# Designing a nanobody against a gene expression modulator

The target is a gene expression modulator from Enterobacterales.

Target sequence: MQYARTMTKKDWLYILRQLRHKESLEKIIDKKNYELSDAELAVFWGAADHRLAELITGTLYDHVPVEIWRHVR

Starting nanobody, numbered sequentially along the chain: QVQLQESGGGLVQPGGSLRLSCAASGFTLEDYSVRWYRQAPGEEREFVAFIFARTGYTNYADSVKGRFTISRDNGKNTLYLQMNSLKPEDTAVYFCVAYDDSGGSSWGQGTQVTVSS

The structures and outcomes here are all computed predictions, with no binding measurements behind them.

## 1. Arg35Leu

It seems from the prediction that the Arg35Leu variant binds the target less strongly than the starting design. In the binder's CDR1 loop, Arg35 hydrogen-bonds to the backbone of the target's Asn33 and rests against its Trp45. With leucine, no reliable binding pose emerges, plausibly because the shorter, nonpolar side chain cannot supply that bond.

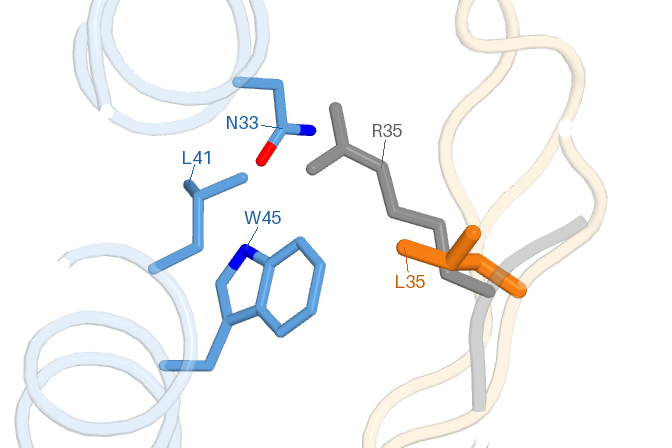
Arg35Leu beside Asn33, Leu41 and Trp45, with the old side chain in gray, the new one in orange and target residues in blue. Only one of the repeated predictions is pictured each time, with dashes for its possible hydrogen bonds; the text counts only contacts that most of the models share.

## 2. Gly103Leu

Here's the takeaway for Gly103Leu: predicted binding deteriorates. Gly103, in the binder's CDR3, only grazes the target's Ala39, Ala42 and Val43. Leucine might look suited to this hydrophobic patch, but the variant has no dependable pose. The loop may need glycine's small size or flexibility.

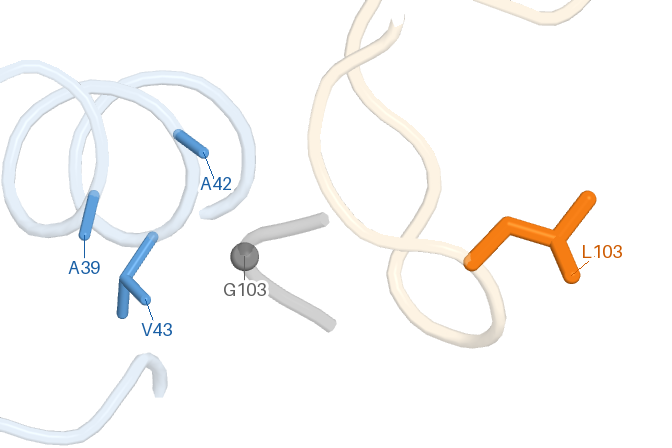
Gly103Leu laid onto the earlier design's pose, near the target's Ala39, Ala42 and Val43.

## 3. Phe52Lys

In silico, the Phe52Lys variant's affinity declines relative to the starting design. The binder's Phe52, in CDR2, lies against the target's Ile29, Trp45, Ala48, Asp49 and Leu52. Lysine could in principle pair with the aspartate, but its charge probably suits this largely hydrophobic site poorly, and the complex cannot be modelled with confidence.

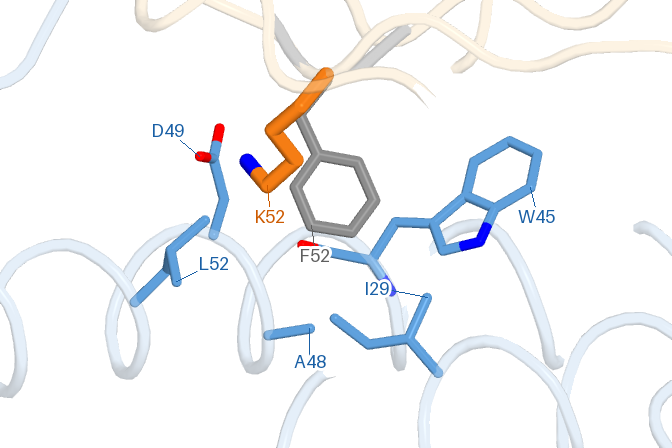
Phe52Lys laid onto the earlier design's pose, among the target's Ile29, Trp45, Ala48, Asp49 and Leu52.

## 4. Gly103Ala

For the binder carrying Gly103Ala, the predicted association with the target is disfavored relative to the starting design. Adding just a methyl group near the target's Ala39, Ala42 and Val43 leaves the pose uncertain. Glycine's light contacts don't explain this, though it may permit a backbone shape that other residues resist.

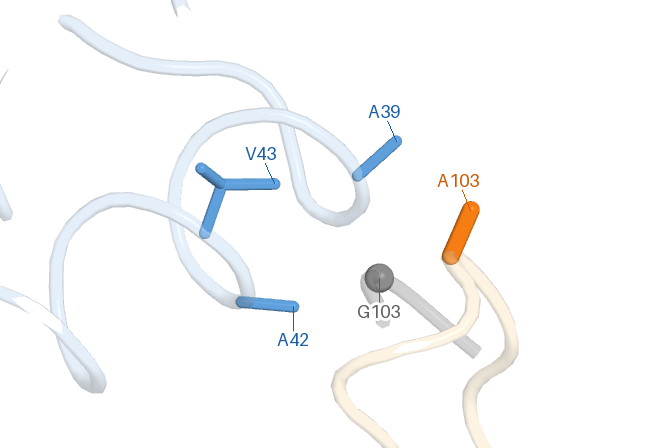
Gly103Ala laid onto the earlier design's pose, near the target's Ala39, Ala42 and Val43.

## 5. Glu30Asp + Tyr32Asn + Phe52Ile

For the Glu30Asp + Tyr32Asn + Phe52Ile variant, we'd expect binding to be weaker than the starting design's. The binder's Glu30 forms a salt bridge with the target's Arg73, Tyr32 has no lasting contact, and Phe52 occupies the hydrophobic site by the target's Trp45. The variant yields no reliable pose. A shorter acid, an altered CDR1 or a branched residue at 52 could each be responsible.

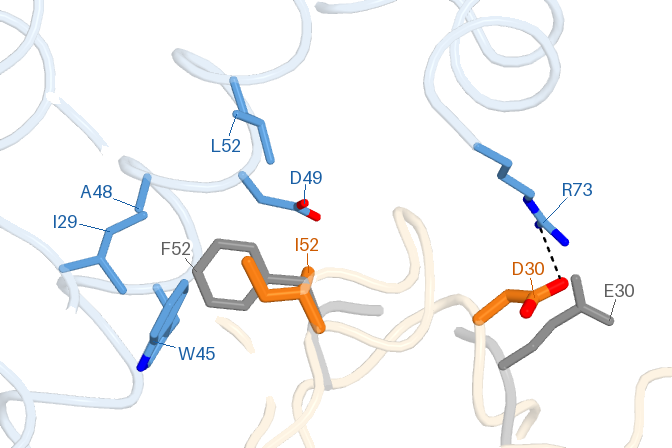
Phe52Ile and Glu30Asp, with the target's Ile29, Trp45, Asp49, Leu52 and Arg73.

## 6. Arg54Ser

The Arg54Ser variant seems, by computation, to bind less strongly than the starting design. The binder's Arg54, in CDR2, makes a backbone hydrogen bond to the target's Asp49 and lies against both that residue and Trp69. With serine, the pose is uncertain. Serine has the same backbone groups, so the loss probably reflects arginine's length or its positive charge beside the aspartate.

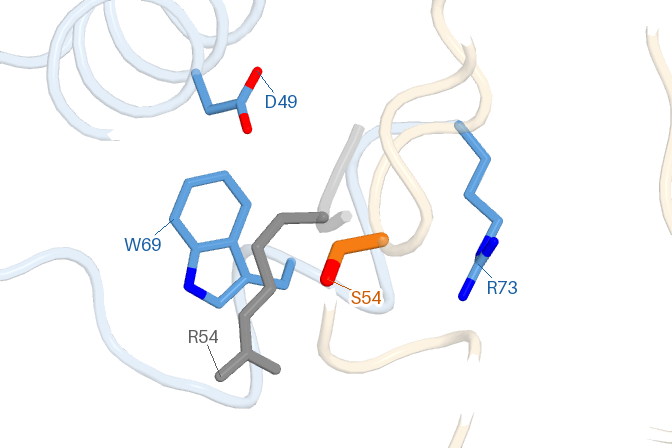
Arg54Ser near the target's Asp49, Trp69 and Arg73.

## 7. Ser33His + Gly56Leu + Asn59Leu

The takeaway for Ser33His + Gly56Leu + Asn59Leu is that predicted binding improves greatly. In CDR1, His33 keeps serine's contact with the target's Trp45 and also reaches its Asp49. In CDR2, Leu56 lies against the target's Arg73, where glycine had no consistent contact. Leu59 trades a hydrogen bond to the target's Asp30 for packing against that residue and Asn33.

The binder's Arg54 also gains a backbone hydrogen bond to the target's Arg73, while its Phe50 loses touch with the target's Ile29 and Asn33. Larger side chains may cover more of the target, but this candidate cannot tell us which change matters. All three carry forward in the best design so far.

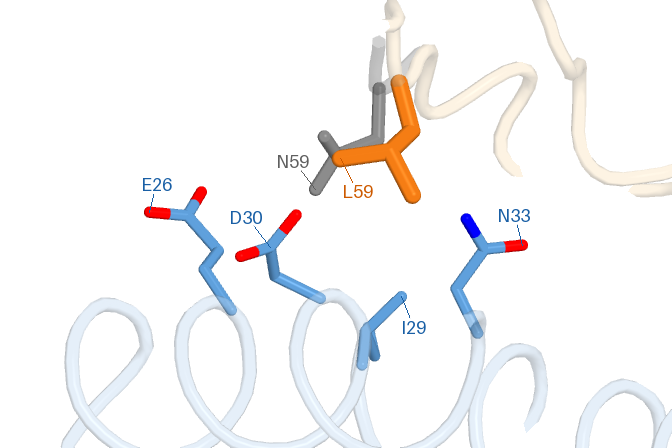
Asn59Leu beside the target's Glu26, Ile29, Asp30 and Asn33.

## 8. Leu56Val

Computed affinity for the Leu56Val variant falls below that of the best design so far. Valine loses leucine's contact with the target's Arg73, and the binder's Arg54 now sits close to that same positive charge. Leucine's extra reach appears useful here, since an arginine's long side chain offers a surface to pack against.

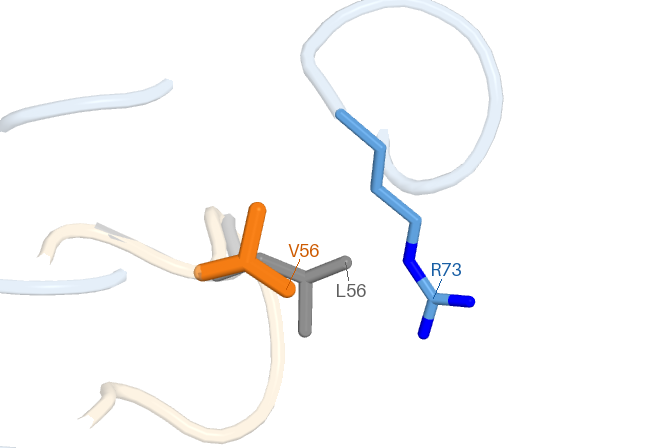
Leu56Val next to the target's Arg73.

## 9. Thr55Ile + Tyr99Met + Asp101Met

With Thr55Ile + Tyr99Met + Asp101Met, the modelled association is strongly disfavored relative to the best design so far. The binder's Thr55, in CDR2, hydrogen-bonds to the target's Asp49. In CDR3, Tyr99 hydrogen-bonds to the target's Asp38, and Asp101 forms a salt bridge with its Lys9. No trustworthy pose remains. Removing three polar partners at once is a likely cause, though their shares cannot be separated.

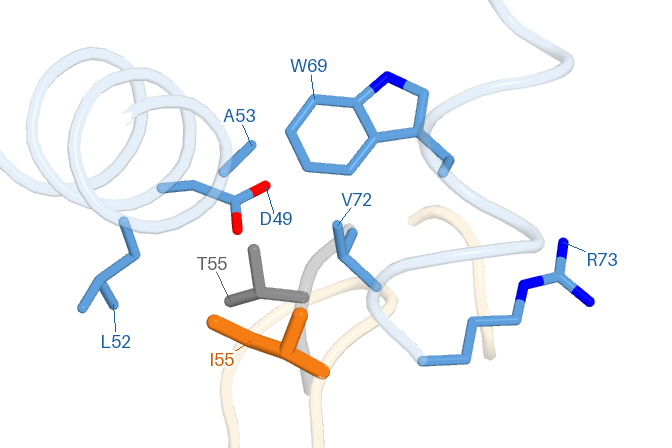
Thr55Ile among the target's Asp49, Leu52, Ala53, Trp69, Val72 and Arg73.

## 10. Tyr99Asp

For the Tyr99Asp variant, we'd expect binding to be much weaker than that of the best design so far. Tyrosine hydrogen-bonds to the target's Asp38 and packs against it, Ala42 and Trp45, whereas aspartate only brushes the latter two. The binder's Arg35 also loses a hydrogen bond to the target's Asn33. Losing the ring and putting a negative charge near the target's Asp38 probably both hurt.

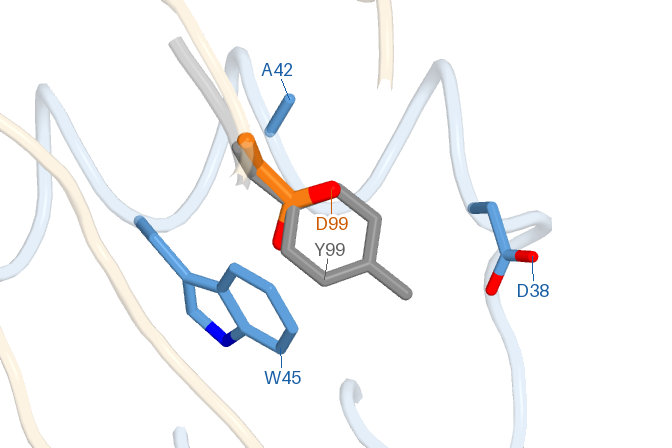
Tyr99Asp near the target's Asp38, Ala42 and Trp45.

## 11. Arg35Val + Phe52Tyr + Ala53Gly

It seems from the modelling that Arg35Val + Phe52Tyr + Ala53Gly binds far less strongly than the best design so far. By now the binder's Arg35 makes a salt bridge with the target's Asp38 as well as a hydrogen bond to its Asn33, and valine can offer neither. Tyrosine brings a hydroxyl to a mostly hydrophobic site, while glycine may loosen CDR2 where alanine grazes the target's Asp49 and Arg73. The pose is unresolved, and no single change can be blamed.

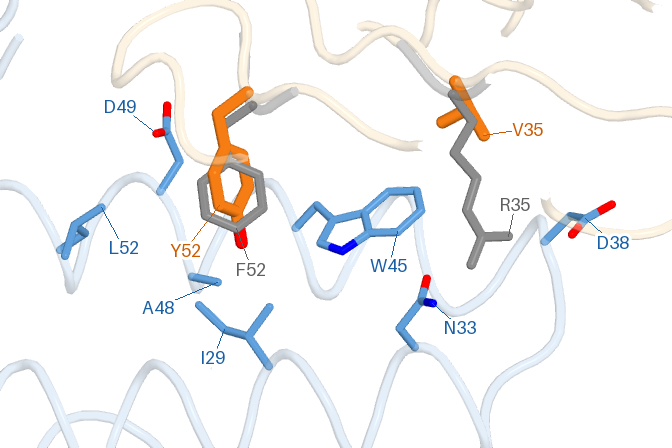
Phe52Tyr and Arg35Val, with the target's Ile29, Asn33, Asp38, Trp45, Asp49 and Leu52.

## 12. Arg35Gln

Here's the takeaway for Arg35Gln: modelled binding worsens. Glutamine still rests on the target's Trp45 but loses the hydrogen bond to its Asn33 and the salt bridge to its Asp38. A new hydrogen bond from the binder's Tyr57 to the target's Glu26 apparently does not compensate. Together with the leucine result, this suggests that position 35 needs arginine's reach and charge.

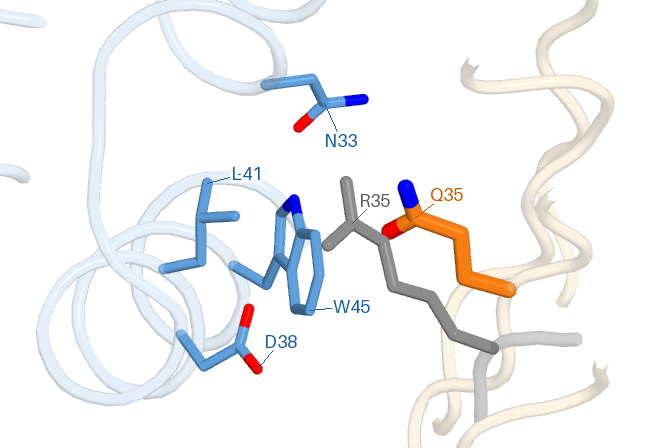
Arg35Gln beside the target's Asn33, Asp38, Leu41 and Trp45.

## 13. Phe52Leu

In silico, the Phe52Leu variant's affinity improves over the best design so far. Leucine keeps contact with the target's Trp45 and Asp49 but gives up its Ile29, Ala48 and Leu52. Elsewhere, the binder's Tyr57 gains a hydrogen bond to the target's Asp30 and Asp101 meets the target's Gly46, while His33 no longer touches the target's Asp49.

The smaller contact patch doesn't explain the gain. Perhaps leucine keeps the site hydrophobic while letting neighboring residues settle better. This change carries forward.

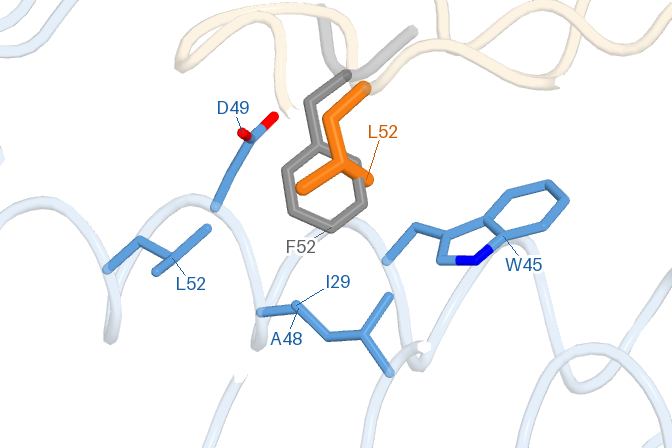
Phe52Leu among the target's Ile29, Trp45, Ala48, Asp49 and Leu52.

## 14. Thr55Ile

For the binder carrying Thr55Ile alone, the predicted association is less favorable than for the best design so far. Isoleucine keeps the backbone hydrogen bond to the target's Asp49 and touches more of the target, adding Ala53, Ile56 and Val72. However, threonine's side-chain hydrogen bond to that aspartate disappears. So do the binder's Leu56 contact with the target's Arg73 and its Tyr57 bond to the target's Asp30. The hydroxyl appears to be worth more than the extra hydrophobic surface.

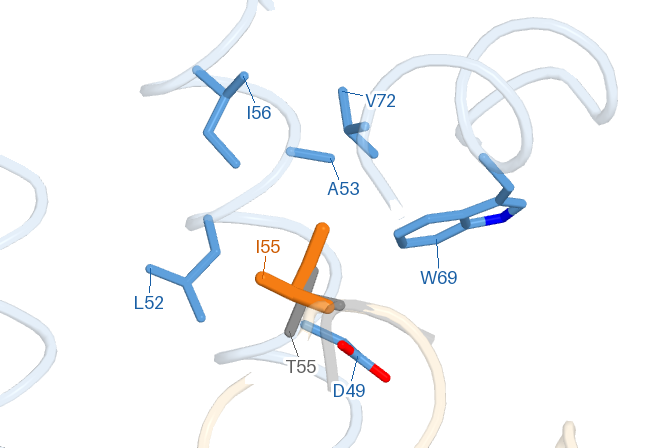
Thr55Ile among the target's Asp49, Leu52, Ala53, Ile56, Trp69 and Val72.

## 15. Asp101Glu

For the Asp101Glu variant, we'd expect binding on par with the best design so far. Glutamate preserves the salt bridge with the target's Lys9 while losing contact with its Gly46, and the binder's Phe50 regains the target's Ile29 and Asn33. A flexible lysine can probably meet an acid of either length. Asp101 stays.

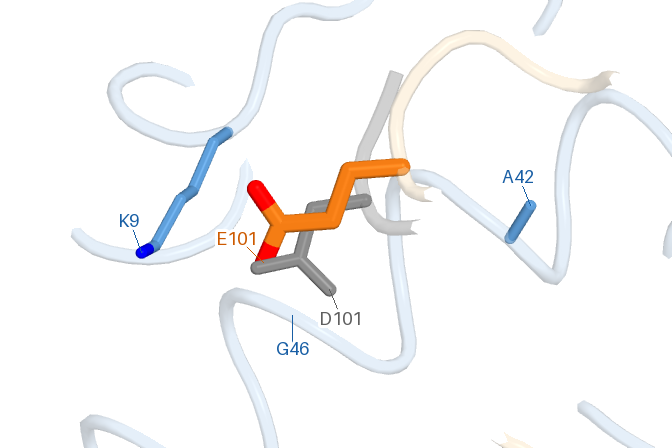
Asp101Glu near the target's Lys9, Ala42 and Gly46.

## 16. Arg54Tyr + Tyr57Val + Gly103Tyr

The Arg54Tyr + Tyr57Val + Gly103Tyr variant seems, in the prediction, to bind much less strongly than the best design so far. Tyr54 keeps the backbone bonds and packing but loses the salt bridge that arginine makes here with the target's Asp49. Val57 touches the target's Glu26 and Leu52 but gives up Ile29 and the hydrogen bond to Asp30.

Tyr103 finds no lasting contact, and nearby the binder's Asp101 loses its salt bridge to the target's Lys9. The cost may be spread across both loops.

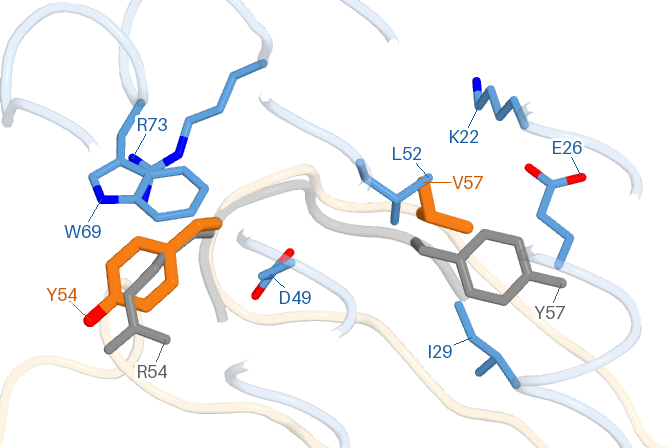
Arg54Tyr and Tyr57Val, with the target's Glu26, Ile29, Asp49, Leu52, Trp69 and Arg73.

## 17. Leu59Asn

The takeaway for Leu59Asn is that predicted binding improves. Restoring the original asparagine gives up contact with the target's Asn33 but recovers the hydrogen bond to its Asp30, and an amide plausibly suits that acid better than leucine does. The binder's Phe50 again meets the target's Ile29 and Asn33, although its framework Tyr37 loses a hydrogen bond to the target's Asp38.

This change carries forward. It also suggests that the gain in candidate 7 came from His33, Leu56 or both.

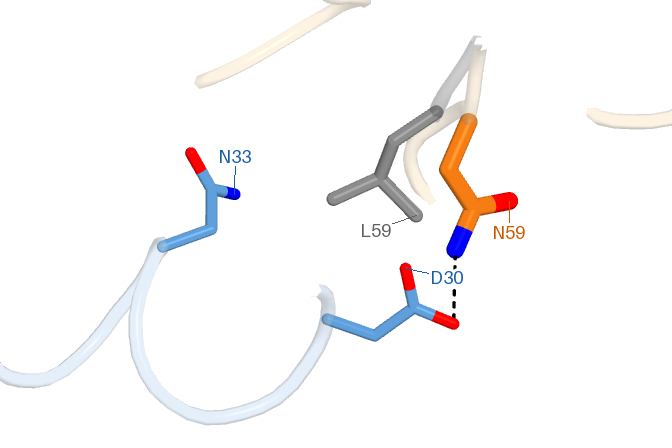
Leu59Asn beside the target's Asp30 and Asn33.

## 18. Arg54Lys

The Arg54Lys variant's computed affinity is level with the best design so far. Lysine keeps the backbone hydrogen bonds to the target's Asp49 and Arg73, along with the packing against its Asp49 and Trp69. Unlike serine, it is long and positively charged, which may be all this position requires. Arg54 stays.

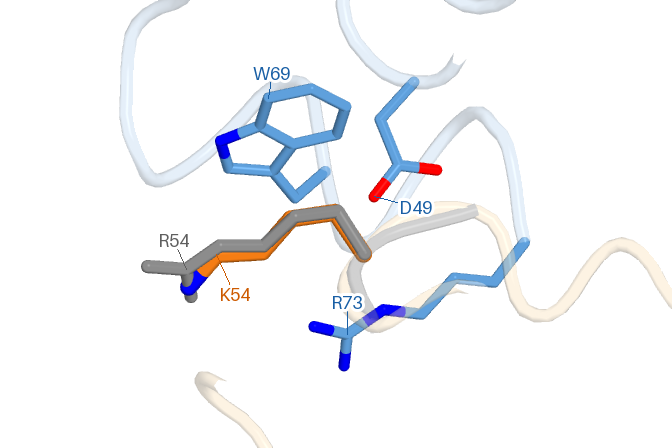
Arg54Lys near the target's Asp49, Trp69 and Arg73.

## 19. Thr58Ser

With Thr58Ser, the predicted association is on par with the best design so far. Neither residue at this CDR2 position makes sustained contact with the target, so removing a methyl group probably matters little. The binder's Tyr37 regains its hydrogen bond to the target's Asp38 without an apparent benefit. Thr58 stays.

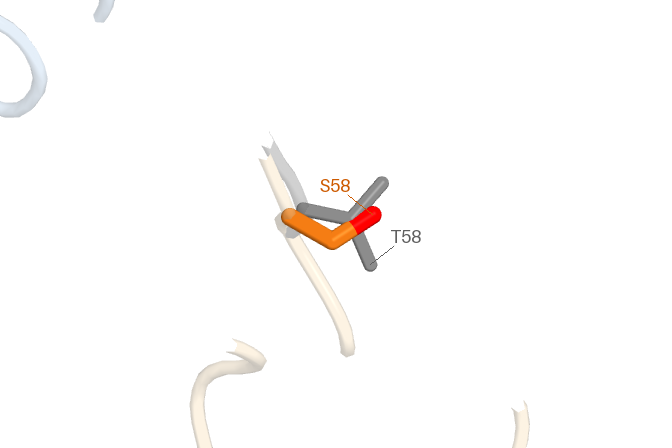
Thr58Ser, with no target residue close enough to be drawn.

## The final design and what the target wants

The best design overall is candidate 17, which differs from the start by Ser33His + Phe52Leu + Gly56Leu. It is predicted to bind far better than the starting nanobody, and its interface is modelled with confidence.

Final sequence: QVQLQESGGGLVQPGGSLRLSCAASGFTLEDYHVRWYRQAPGEEREFVAFILARTLYTNYADSVKGRFTISRDNGKNTLYLQMNSLKPEDTAVYFCVAYDDSGGSSWGQGTQVTVSS

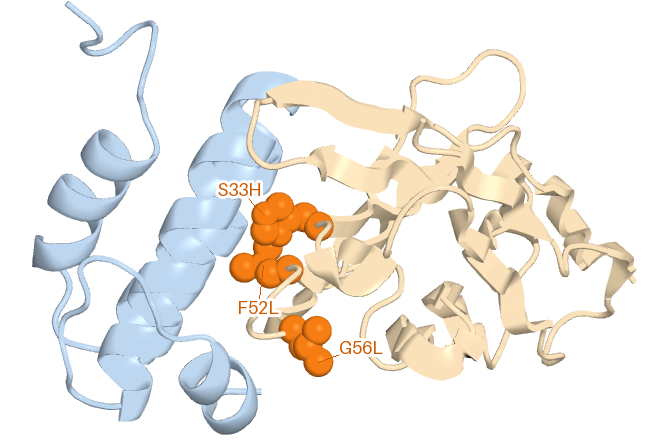
The whole final complex, with the target in pale blue, the binder in pale orange and the side chains that differ from the start as orange spheres.

The predictions favor a binder that surrounds the target's Trp45 with packing side chains, here His33, Arg35, Phe50, Leu52 and Tyr99. At binder position 52, leucine is preferred to phenylalanine, even though it touches less. Leucine also suits position 56, where it reaches the target's Arg73 and valine does not. His33 belongs to the favored combination but is never tested alone.

Around that core, the predictions favor polar partners for the target's aspartates. The target's Asp38 is best served by arginine at binder position 35, with tyrosine at 99 alongside. Its Asp49 wants the hydroxyl of Thr55 and a long, positive side chain at 54, either arginine or lysine. Its Asp30 takes hydrogen bonds from the binder's Asn59 and Tyr57. There is some freedom at binder position 101, where either acid serves, and at 58, where serine does as well as threonine.

The predictions argue against a positive charge at binder position 52, an acid at 99, a short side chain at 54, and replacing Arg35 or Gly103. Above all, they discourage trading a hydrogen bond to one of the target's aspartates for extra hydrophobic contact, a trade that fares worse at both 55 and 59.